Arginine, lysine and acidic side chains share this site with exposed aromatic rings, so a binder has to pair charges and cover hydrophobic surface at the same time. The target was a DUF1653 domain-containing protein from Betaproteobacteria, and the binder an antibody Fv.

Target sequence: MTPFPIDKPEPGQTFRHTDGGLYRFEGVARDSRDTAPLYIYKHLWPFDPLVWARPAIEWAGRFTAIPLSAVQEAMKGDRVAAQVQVIQAKEARRALPG

Starting Fv: VH: QVQLQESGPGLVKPSETLSLTCTVSGGSISDFDFYWGWIRQPPGKGLEWIGSINYTGRTYYNPSLKSRVTISVDTSKNQFSLKMNSMTAADTAVYYCARTDDDTHYINGYYLGGYIRYWGQGTLVTVSS VL: QSALTQPPSVSGAPGQRVAISCTGSSANIGAGSAVHWYQQLPRTAPKLLIYGNSIRPSGVPDRFSGSQSGTSASLVITGLQPEDEADYFCQSSEGYSRVAVFGTGTKVTVL

Folding the sequences together gives this model.
């Protein structure tokens, strides 16, 4: 049995992605093709609110828990400016200086 | 700095199988944010996407080529490969390996991902007897 | 699967503005798949120029800009320079899949 990460999410718990986007964990599903656990999560800020799935093993590598109050405070800000900041962070990480 | 380098034969006989390998350096093929792909360009012509693969072995193929294409990944060697069966003169092209950046974000209804950040130098494959 | 349609060539004098159209369909650009653009200098691999319709990667001059509307996209080059003479390709995805589709390509000639 493969253990879950130390900070196994609870439904409703909020997270920051490494690029700065904010999300809510919704629950666990199973991939019908191989029964692998998939984490179901929703984008909250600053992009379009969509529900996503990813393999549970990938979670700790990208997501860090953040208080709901920090998410609520961030969502009072300028959405377009926040989008620019997330895009810039992603660009810097993925387009390593050469 | 991420770099991609194609390797394999430059000459393939008609009806035989093309086999190319792409070696990735300066980055990890196991990173789950990326798809690793192949694109070809016949001399003087446009670009044709062949397919891609991620670290789990999940593949996507150009429907027009799917019946004769296999892409595979070897994470221990930090490499991915293309096999294309039943080569003909029409398959003569420069073949590029590439890294496609996945992005699960939408802005105002537009999916931002699926762009090719890094390209290899390309290798010419000629199909001739 | 259809290629995205681009004009075969456009031309302009140094300092002028040129625009390159990229026409898709409801199955790709019209389904909410962003358009990416690549510059290919002679005898070189393509290079990412614009992604996500209008995002310019670091190192790309601001005279290059992109936009998208409906089932079409446009790349605009202002202040055209001799080094901009190259082939330009747009690229999008088919629907919500990871199946990429390229445009037919446009040769930009600097007069």
């Amino acid at each position: 049995m493969t253990p879950f990460p130390i900070d196994k999410p609870e439904p409703g718990q909020t997270f920051r992605h490494t690029d700065g986007g904010l999300y809510r964990f919704e629950g666990v599903a199973r991939d019908s093709r191989d029964t692998a656990p998939l984490y179901i999560y929703k984008h909250l800020w600053p992009f379009d609110p969509l529900v996503w799935a990813r393999p549970a093993i990938e979670w700790a590598g990208r997501f860090t828990a953040i208080p709901l109050s920090a998410v609520q405070e961030a969502m009072k800000g300028d959405r377009v400016a926040a989008q620019v900041q997330v895009i810039q962070a992603k660009e810097a990480r993925r387009a390593l200086p050469g | 700095q991420v770099q991609l380098q194609e390797s394999g034969p430059g000459l393939v006989k008609p009806s035989e199988t093309l086999s190319l390998t792409c070696t990735v350096s300066g980055g990890s093929i196991s990173d789950f944010d990326f798809y690793w792909g192949w694109i070809r360009q016949p001399p003087g012509k446009g670009l044709e996407w062949i397919g891609s693969i991620n670290y789990t072995g999940r593949t996507y193929y150009n429907p027009s080529l799917k019946s004769r294409v296999t892409i595979s990944v070897d994470t221990s060697k930090n490499q991915f490969s293309l096999k294309m069966n039943s080569m003909t003169a029409a398959d003569t092209a420069v073949y590029y390996c590439a890294r496609t950046d996945d992005d699960t974000h939408y802005i105002n209804g537009y999916y931002l991902g699926g762009y090719i950040r890094y390209w290899g130098q390309g290798t010419l494959v000629t199909v001739s007897s | 699967q259809s290629a995205l349609t681009q004009p075969p060539s456009v031309s302009g004098a140094p300092g002028q503005r040129v625009a390159i159209s990229c026409t898709g369909s409801s199955a790709n650009i019209g389904a909410g798949s962003a358009v990416h653009w690549y510059q290919q200098l002679p005898r070189t691999a393509p290079k990412l120029l614009i992604y996500g319709n209008s995002i310019r990667p670091s190192g790309v001059p601001d005279r290059f800009s992109g936009s998208q509307s409906g089932t079409s996209a446009s790349l605009v080059i202002t202040g055209l320079q001799p080094e901009d003479e190259a082939d330009y390709f747009c690229q999008s995805s088919e629907g919500y899949s990871r199946v990429a589709v390229f445009g037919t390509g446009t040769k930009v000639t600097v007069l």

Antibody residues carry H: (heavy) or L: (light) and are numbered sequentially along each chain; target residues have no prefix. Every structure and binding change here came from computational prediction, not measurement. Each mutant was built on and compared with the baseline, the best design so far.

The first mutant, H:Phe32Leu with H:Asp33Phe, was predicted to impair binding severely. In CDR-H1, H:Phe32 had rested against Glu58 and Arg62, while H:Asp33 formed salt bridges with Arg62, Arg93 and Arg94. The mutant could not be placed reliably. Losing an acid among these arginines is a plausible cause, though the substitutions were not separated.

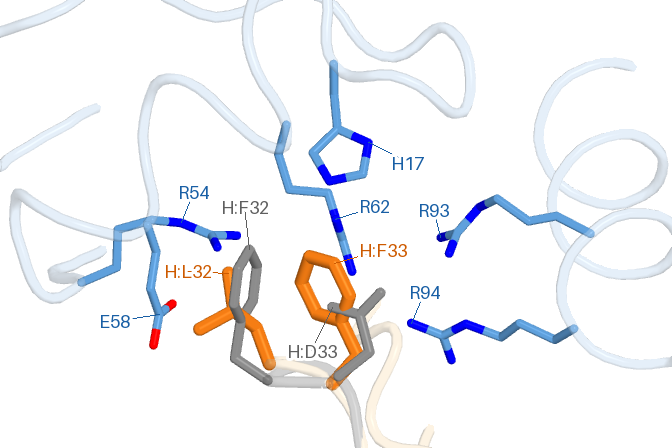
H:Phe32Leu and H:Asp33Phe laid onto the earlier pose near Glu58, Arg62, Arg93 and Arg94, with old side chains gray, new ones orange and target residues blue. In every panel, a dashed line is a polar contact in that particular model; only those that persist from model to model count as bonds in the text.

H:Tyr106Leu, in CDR-H3, left predicted affinity about the same and was not kept. Leucine preserved the backbone hydrogen bond with Asp48 and the packing against Asp48 and Leu50, but lost contact with Trp52. The tyrosine ring seemed dispensable.

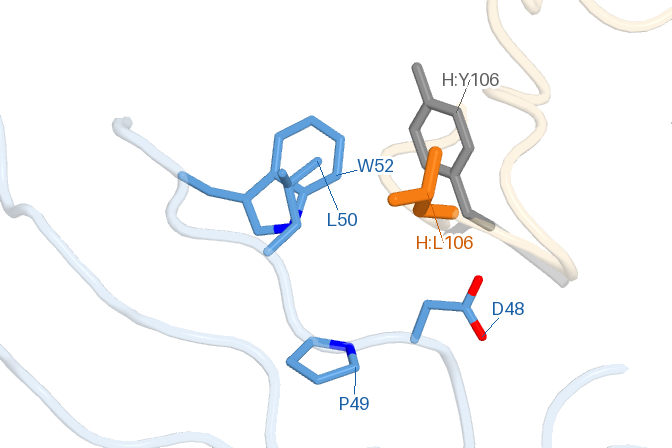
H:Tyr106Leu beside Asp48, Leu50 and Trp52.

With H:Asp33Glu and H:Arg58Trp, the modelled interaction became far weaker. The first lengthened the acid facing the arginine cluster; the second replaced a CDR-H2 charge close to Arg33 with a bulky ring. Any relief from repulsion was apparently outweighed, but no dependable pose emerged to show how.

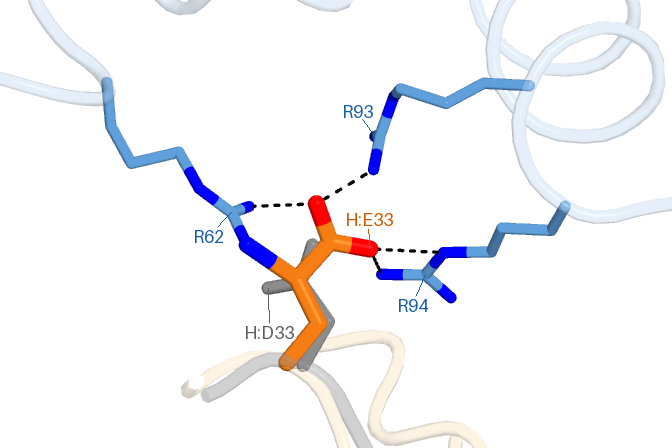
H:Asp33Glu with Arg62, Arg93 and Arg94.

H:Thr104His with H:Ile107Leu was predicted to improve binding and became the baseline. Both CDR-H3 positions kept their partners, Trp52 and Phe47 respectively, perhaps fitting those rings better. Elsewhere, H:Asp101 gained a salt bridge with Arg94, while H:Arg99 and H:Tyr118 lost hydrogen bonds to the target backbone.

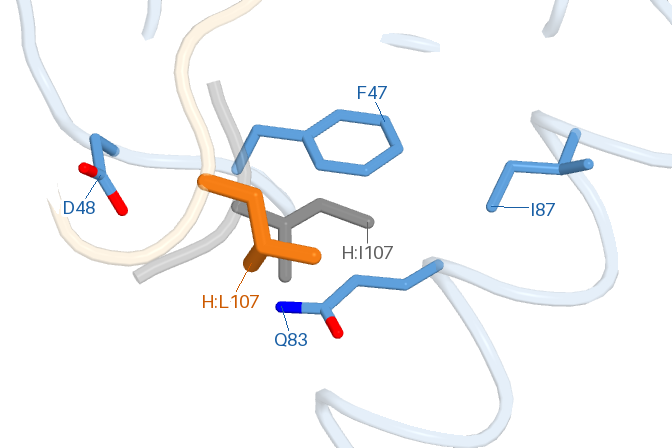
H:Ile107Leu near Phe47, Gln83 and Ile87.

The reversion H:Leu107Ile, paired with H:Tyr115Arg, ranked lower. Isoleucine still lay against Phe47, but the hydrogen bond from H:Tyr115 to Arg94 gave way to one arginine beside another. Repulsion probably contributed, and losing the leucine may have too.

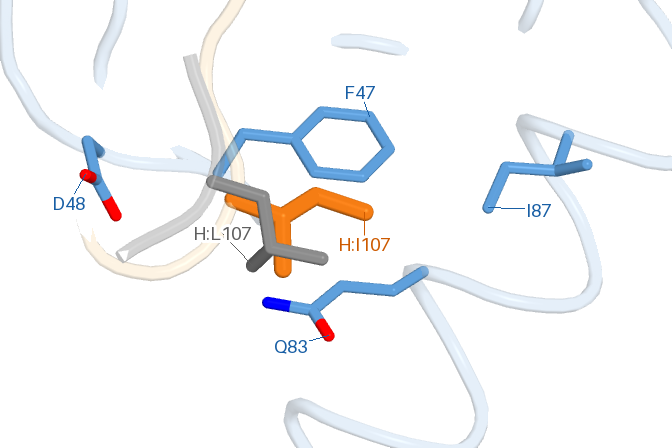
H:Leu107Ile near Phe47, Gln83 and Ile87.

H:Asp103Ser and H:Arg117Lys were predicted to destabilize the complex greatly. H:Asp103 had formed salt bridges with Lys90 and Arg94, and H:Arg117 with Glu91. The new arrangement was too uncertain to read. Because lysine retains a charge and serine does not, the missing acid is the likelier culprit.

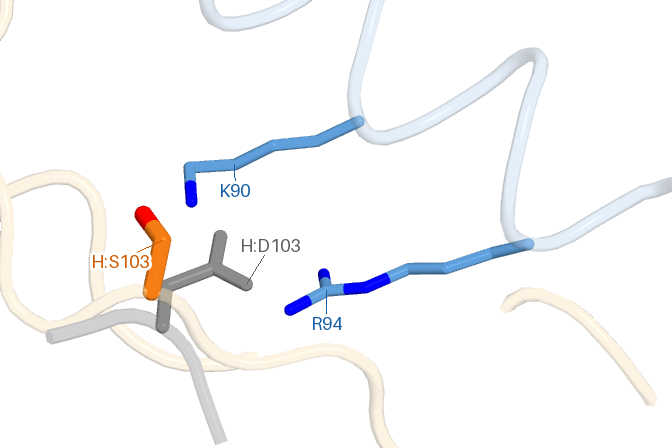
H:Asp103Ser beside Lys90 and Arg94.

H:His105Trp with H:Leu112Phe ranked about level with the baseline, which stayed. Tryptophan gave up histidine's hydrogen bond to Tyr23, kept Phe47, and reached Val86, Ile87 and Lys90. Meanwhile, H:Phe112 lost the leucine's contact with Phe47. These gains and losses may have cancelled.

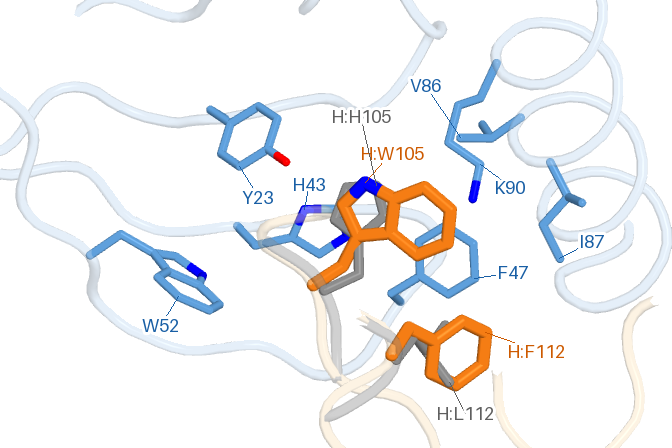
H:His105Trp and H:Leu112Phe with Tyr23, Phe47, Val86, Ile87 and Lys90.

For H:Tyr55Lys with H:Tyr118Ser, predicted affinity was much lower. H:Tyr55 had hydrogen-bonded to Glu58, which lysine only grazed despite its complementary charge. Serine lost the faint contacts of H:Tyr118 with Arg94 and Ala95. H:Asp31 and H:Phe32 also let go of Arg62, suggesting that the disruption spread into CDR-H1.

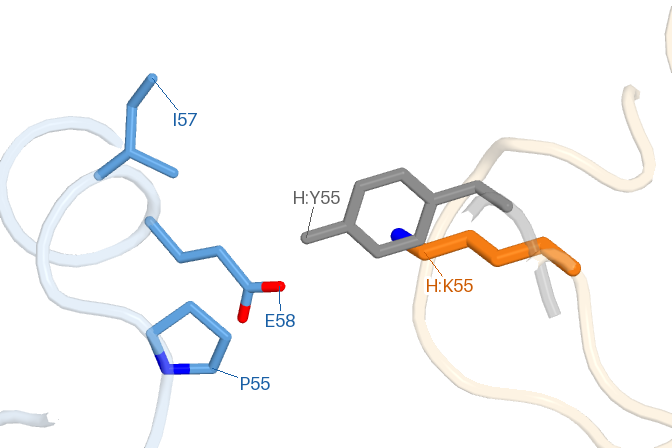
H:Tyr55Lys near Pro55, Ile57 and Glu58.

Combining H:Gly26Arg with H:Tyr106Leu strengthened the modelled interaction, and both were carried forward. Arginine, like glycine, only brushed Pro97 and Gly98. Leucine retained the tyrosine's contacts, this time including Trp52, and H:Asp33 gained packing against Arg94. Since leucine alone had been neutral on an earlier baseline, the arginine or the altered neighbours may have mattered; the contacts offer little explanation.

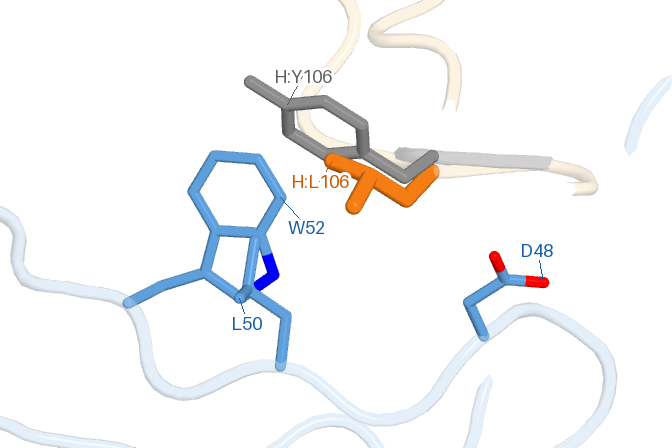
H:Tyr106Leu with Asp48, Leu50 and Trp52.

H:Thr100Asp with H:His105Phe was predicted to impair binding. Neither H:Thr100 nor its replacement made lasting contact with the target. Phenylalanine lay against Phe47 and Lys90 but could not hydrogen-bond to Tyr23. That loss or an indirect effect of the new acid could have been responsible.

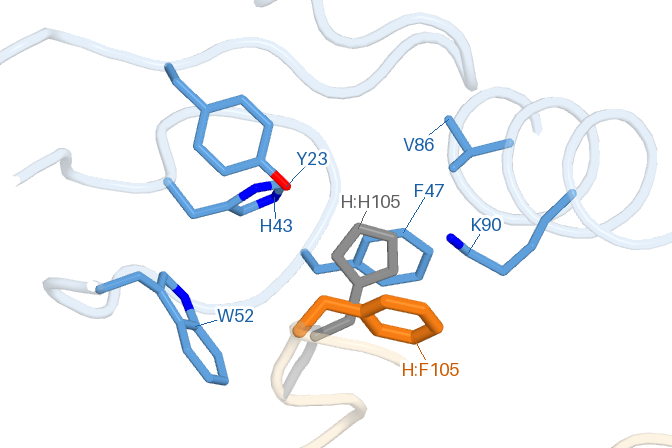
H:His105Phe near Tyr23, Phe47 and Lys90.

The mutant carrying H:Phe32Ser and H:Leu107Gly ranked far lower. Serine still touched Glu58 and hydrogen-bonded to Arg62, but glycine left Phe47 with little to rest against. The backbone bonds from H:Leu106 to Asp48 and H:Asp102 to Arg94 also disappeared, consistent with a loosened CDR-H3.

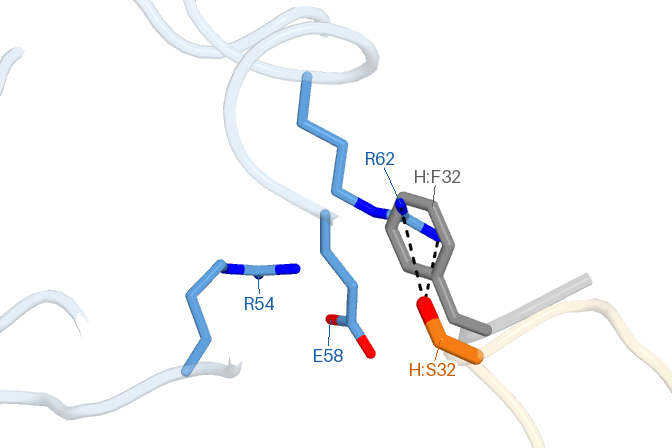
H:Phe32Ser beside Arg54, Glu58 and Arg62.

H:Asn108His and H:Gly109Pro made the modelled interaction much weaker. Both original residues had hydrogen-bonded to Asp48 through their backbones, and both replacements scarcely reached it. Proline lacks an amide hydrogen and restricts backbone shape, so it probably suited this stretch poorly. H:His105 also lost Phe47.

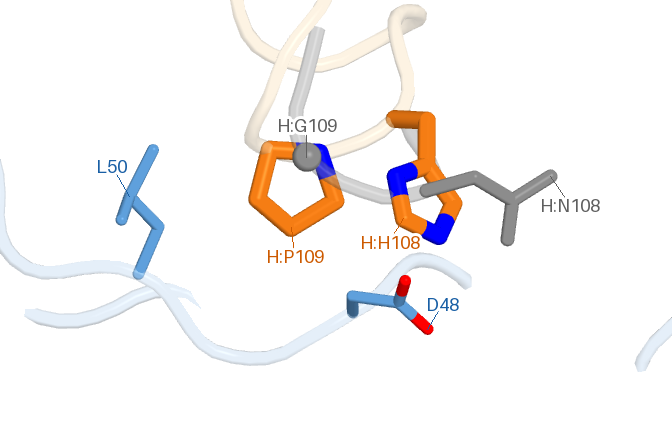
H:Asn108His and H:Gly109Pro near Asp48 and Leu50, with the old binder laid onto the new pose.

With H:Asp33Glu and H:Asp102Phe, predicted affinity fell. Glutamate kept the arginine salt bridges but came close to the like-charged Asp19, and H:Asp31 lost its bridge to Arg62. H:Phe102 preserved the backbone bond to Arg94. The longer acid may have fitted less well, though removing a negative charge near Arg94 could also have hurt.

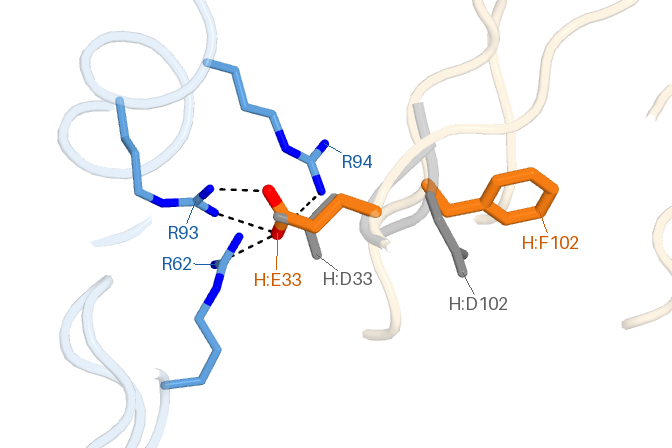
H:Asp33Glu and H:Asp102Phe with Arg62, Arg93 and Arg94.

H:Asp31Glu with H:Arg99Trp was predicted to destabilize the complex. Glutamate failed to keep the salt bridge to Arg62, while tryptophan settled against Arg94, which H:Arg99 had only skimmed. The pose shifted and H:Phe32 left Glu58 and Arg62, so the added packing apparently could not compensate for a disturbed CDR-H1.

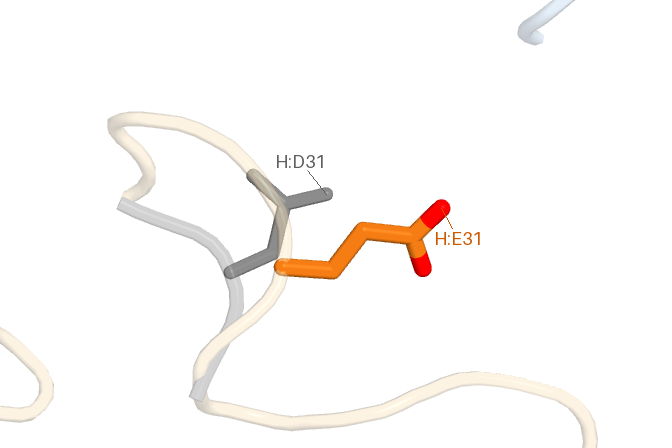
H:Asp31Glu, with the old binder laid onto the new pose and no target residue close enough to draw.

H:Leu112Phe with H:Arg117Leu ranked lower. Phenylalanine made fuller contact with Phe47, but H:Leu117 could not replace the salt bridge to Glu91. H:Asp33 also lost its hold on Arg94, so the cost may have extended beyond the substituted positions.

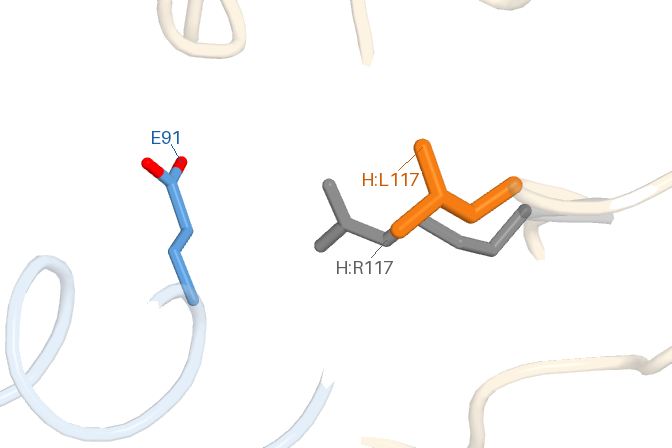
H:Arg117Leu near Glu91.

On its own, H:Arg26His left predicted binding essentially unchanged and was not adopted. Arginine had brushed Pro97 and Gly98, and histidine brushed just Pro97, as might be expected of a peripheral position.

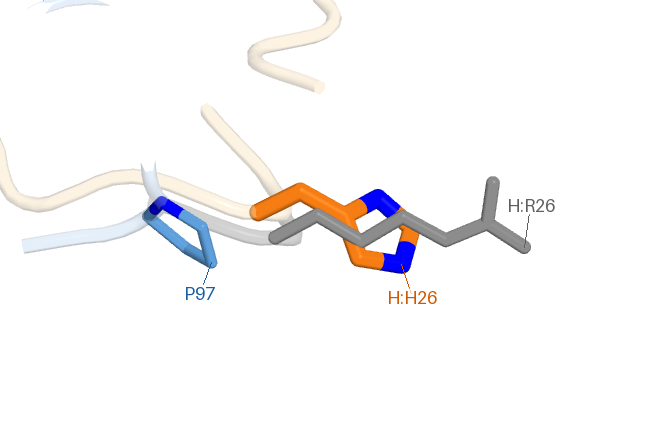
H:Arg26His beside Pro97.

H:Arg117Pro was predicted to stabilize the complex and became the baseline. The Glu91 salt bridge vanished, and proline made no persistent target contact. However, new hydrogen bonds joined H:His104 to Tyr41, H:Tyr115 to Lys90, and L:Ser58 to Glu91. Since the mutant with leucine here had ranked lower, proline probably helped by shaping the base of CDR-H3 rather than simply removing a charge.

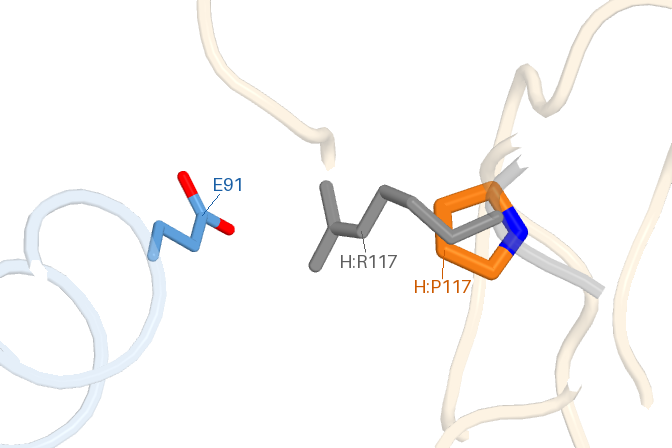
H:Arg117Pro near Glu91.

H:Arg26Gly with H:His105Phe produced no clear change in predicted affinity, and the baseline stood. Glycine lost the slight contact with Pro97; phenylalanine kept Phe47 but lost the Tyr23 bond. New links from the H:His104 backbone to Tyr23 and from H:Asp103 to Arg94 may have compensated. Neither replaced side chain appeared essential here.

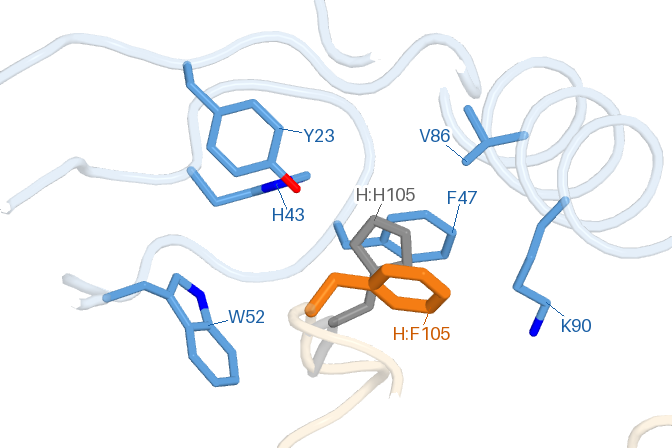
H:His105Phe with Tyr23, Phe47 and Trp52.

The best design overall carried H:Gly26Arg, H:Thr104His, H:Tyr106Leu, H:Ile107Leu and H:Arg117Pro. It ranked far higher than the start and had a confidently predicted interface.

Final Fv: VH: QVQLQESGPGLVKPSETLSLTCTVSRGSISDFDFYWGWIRQPPGKGLEWIGSINYTGRTYYNPSLKSRVTISVDTSKNQFSLKMNSMTAADTAVYYCARTDDDHHLLNGYYLGGYIPYWGQGTLVTVSS VL: QSALTQPPSVSGAPGQRVAISCTGSSANIGAGSAVHWYQQLPRTAPKLLIYGNSIRPSGVPDRFSGSQSGTSASLVITGLQPEDEADYFCQSSEGYSRVAVFGTGTKVTVL

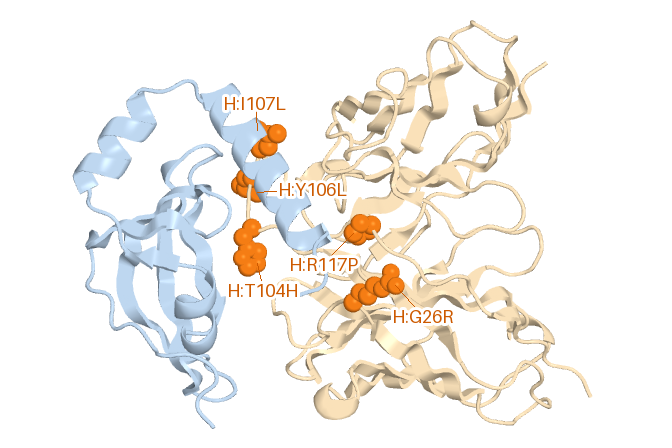
The final complex, with the target pale blue, the binder pale orange and side chains that differ from the start as orange spheres.

Against this target, the predictions favor short acids facing the basic patch: H:Asp31 at Arg62, H:Asp33 among Arg62, Arg93 and Arg94, H:Asp101 at Arg94, and H:Asp103 at Lys90. They also favor keeping aromatic H:Phe32 and H:Tyr55 beside Glu58. The light chain, never varied, supplied L:Tyr51 and L:Ser58 at Glu91 and L:Ile55 at Ile87.

Over the aromatic patch, the favored CDR-H3 puts H:His104 on Trp52, H:Leu106 on Leu50, and both H:Leu107 and a ring at H:105 on Phe47. Its backbone holds Asp48 through H:106, H:108 and H:109, and proline is preferred at H:117.

Most substitutions came in pairs, so individual blame is tentative. Still, the predictions argue against removing or lengthening the interface aspartates, putting positive charge at H:55 or H:115, stripping the hydrophobic side chains from H:32 and H:107, or disturbing the backbone around Asp48.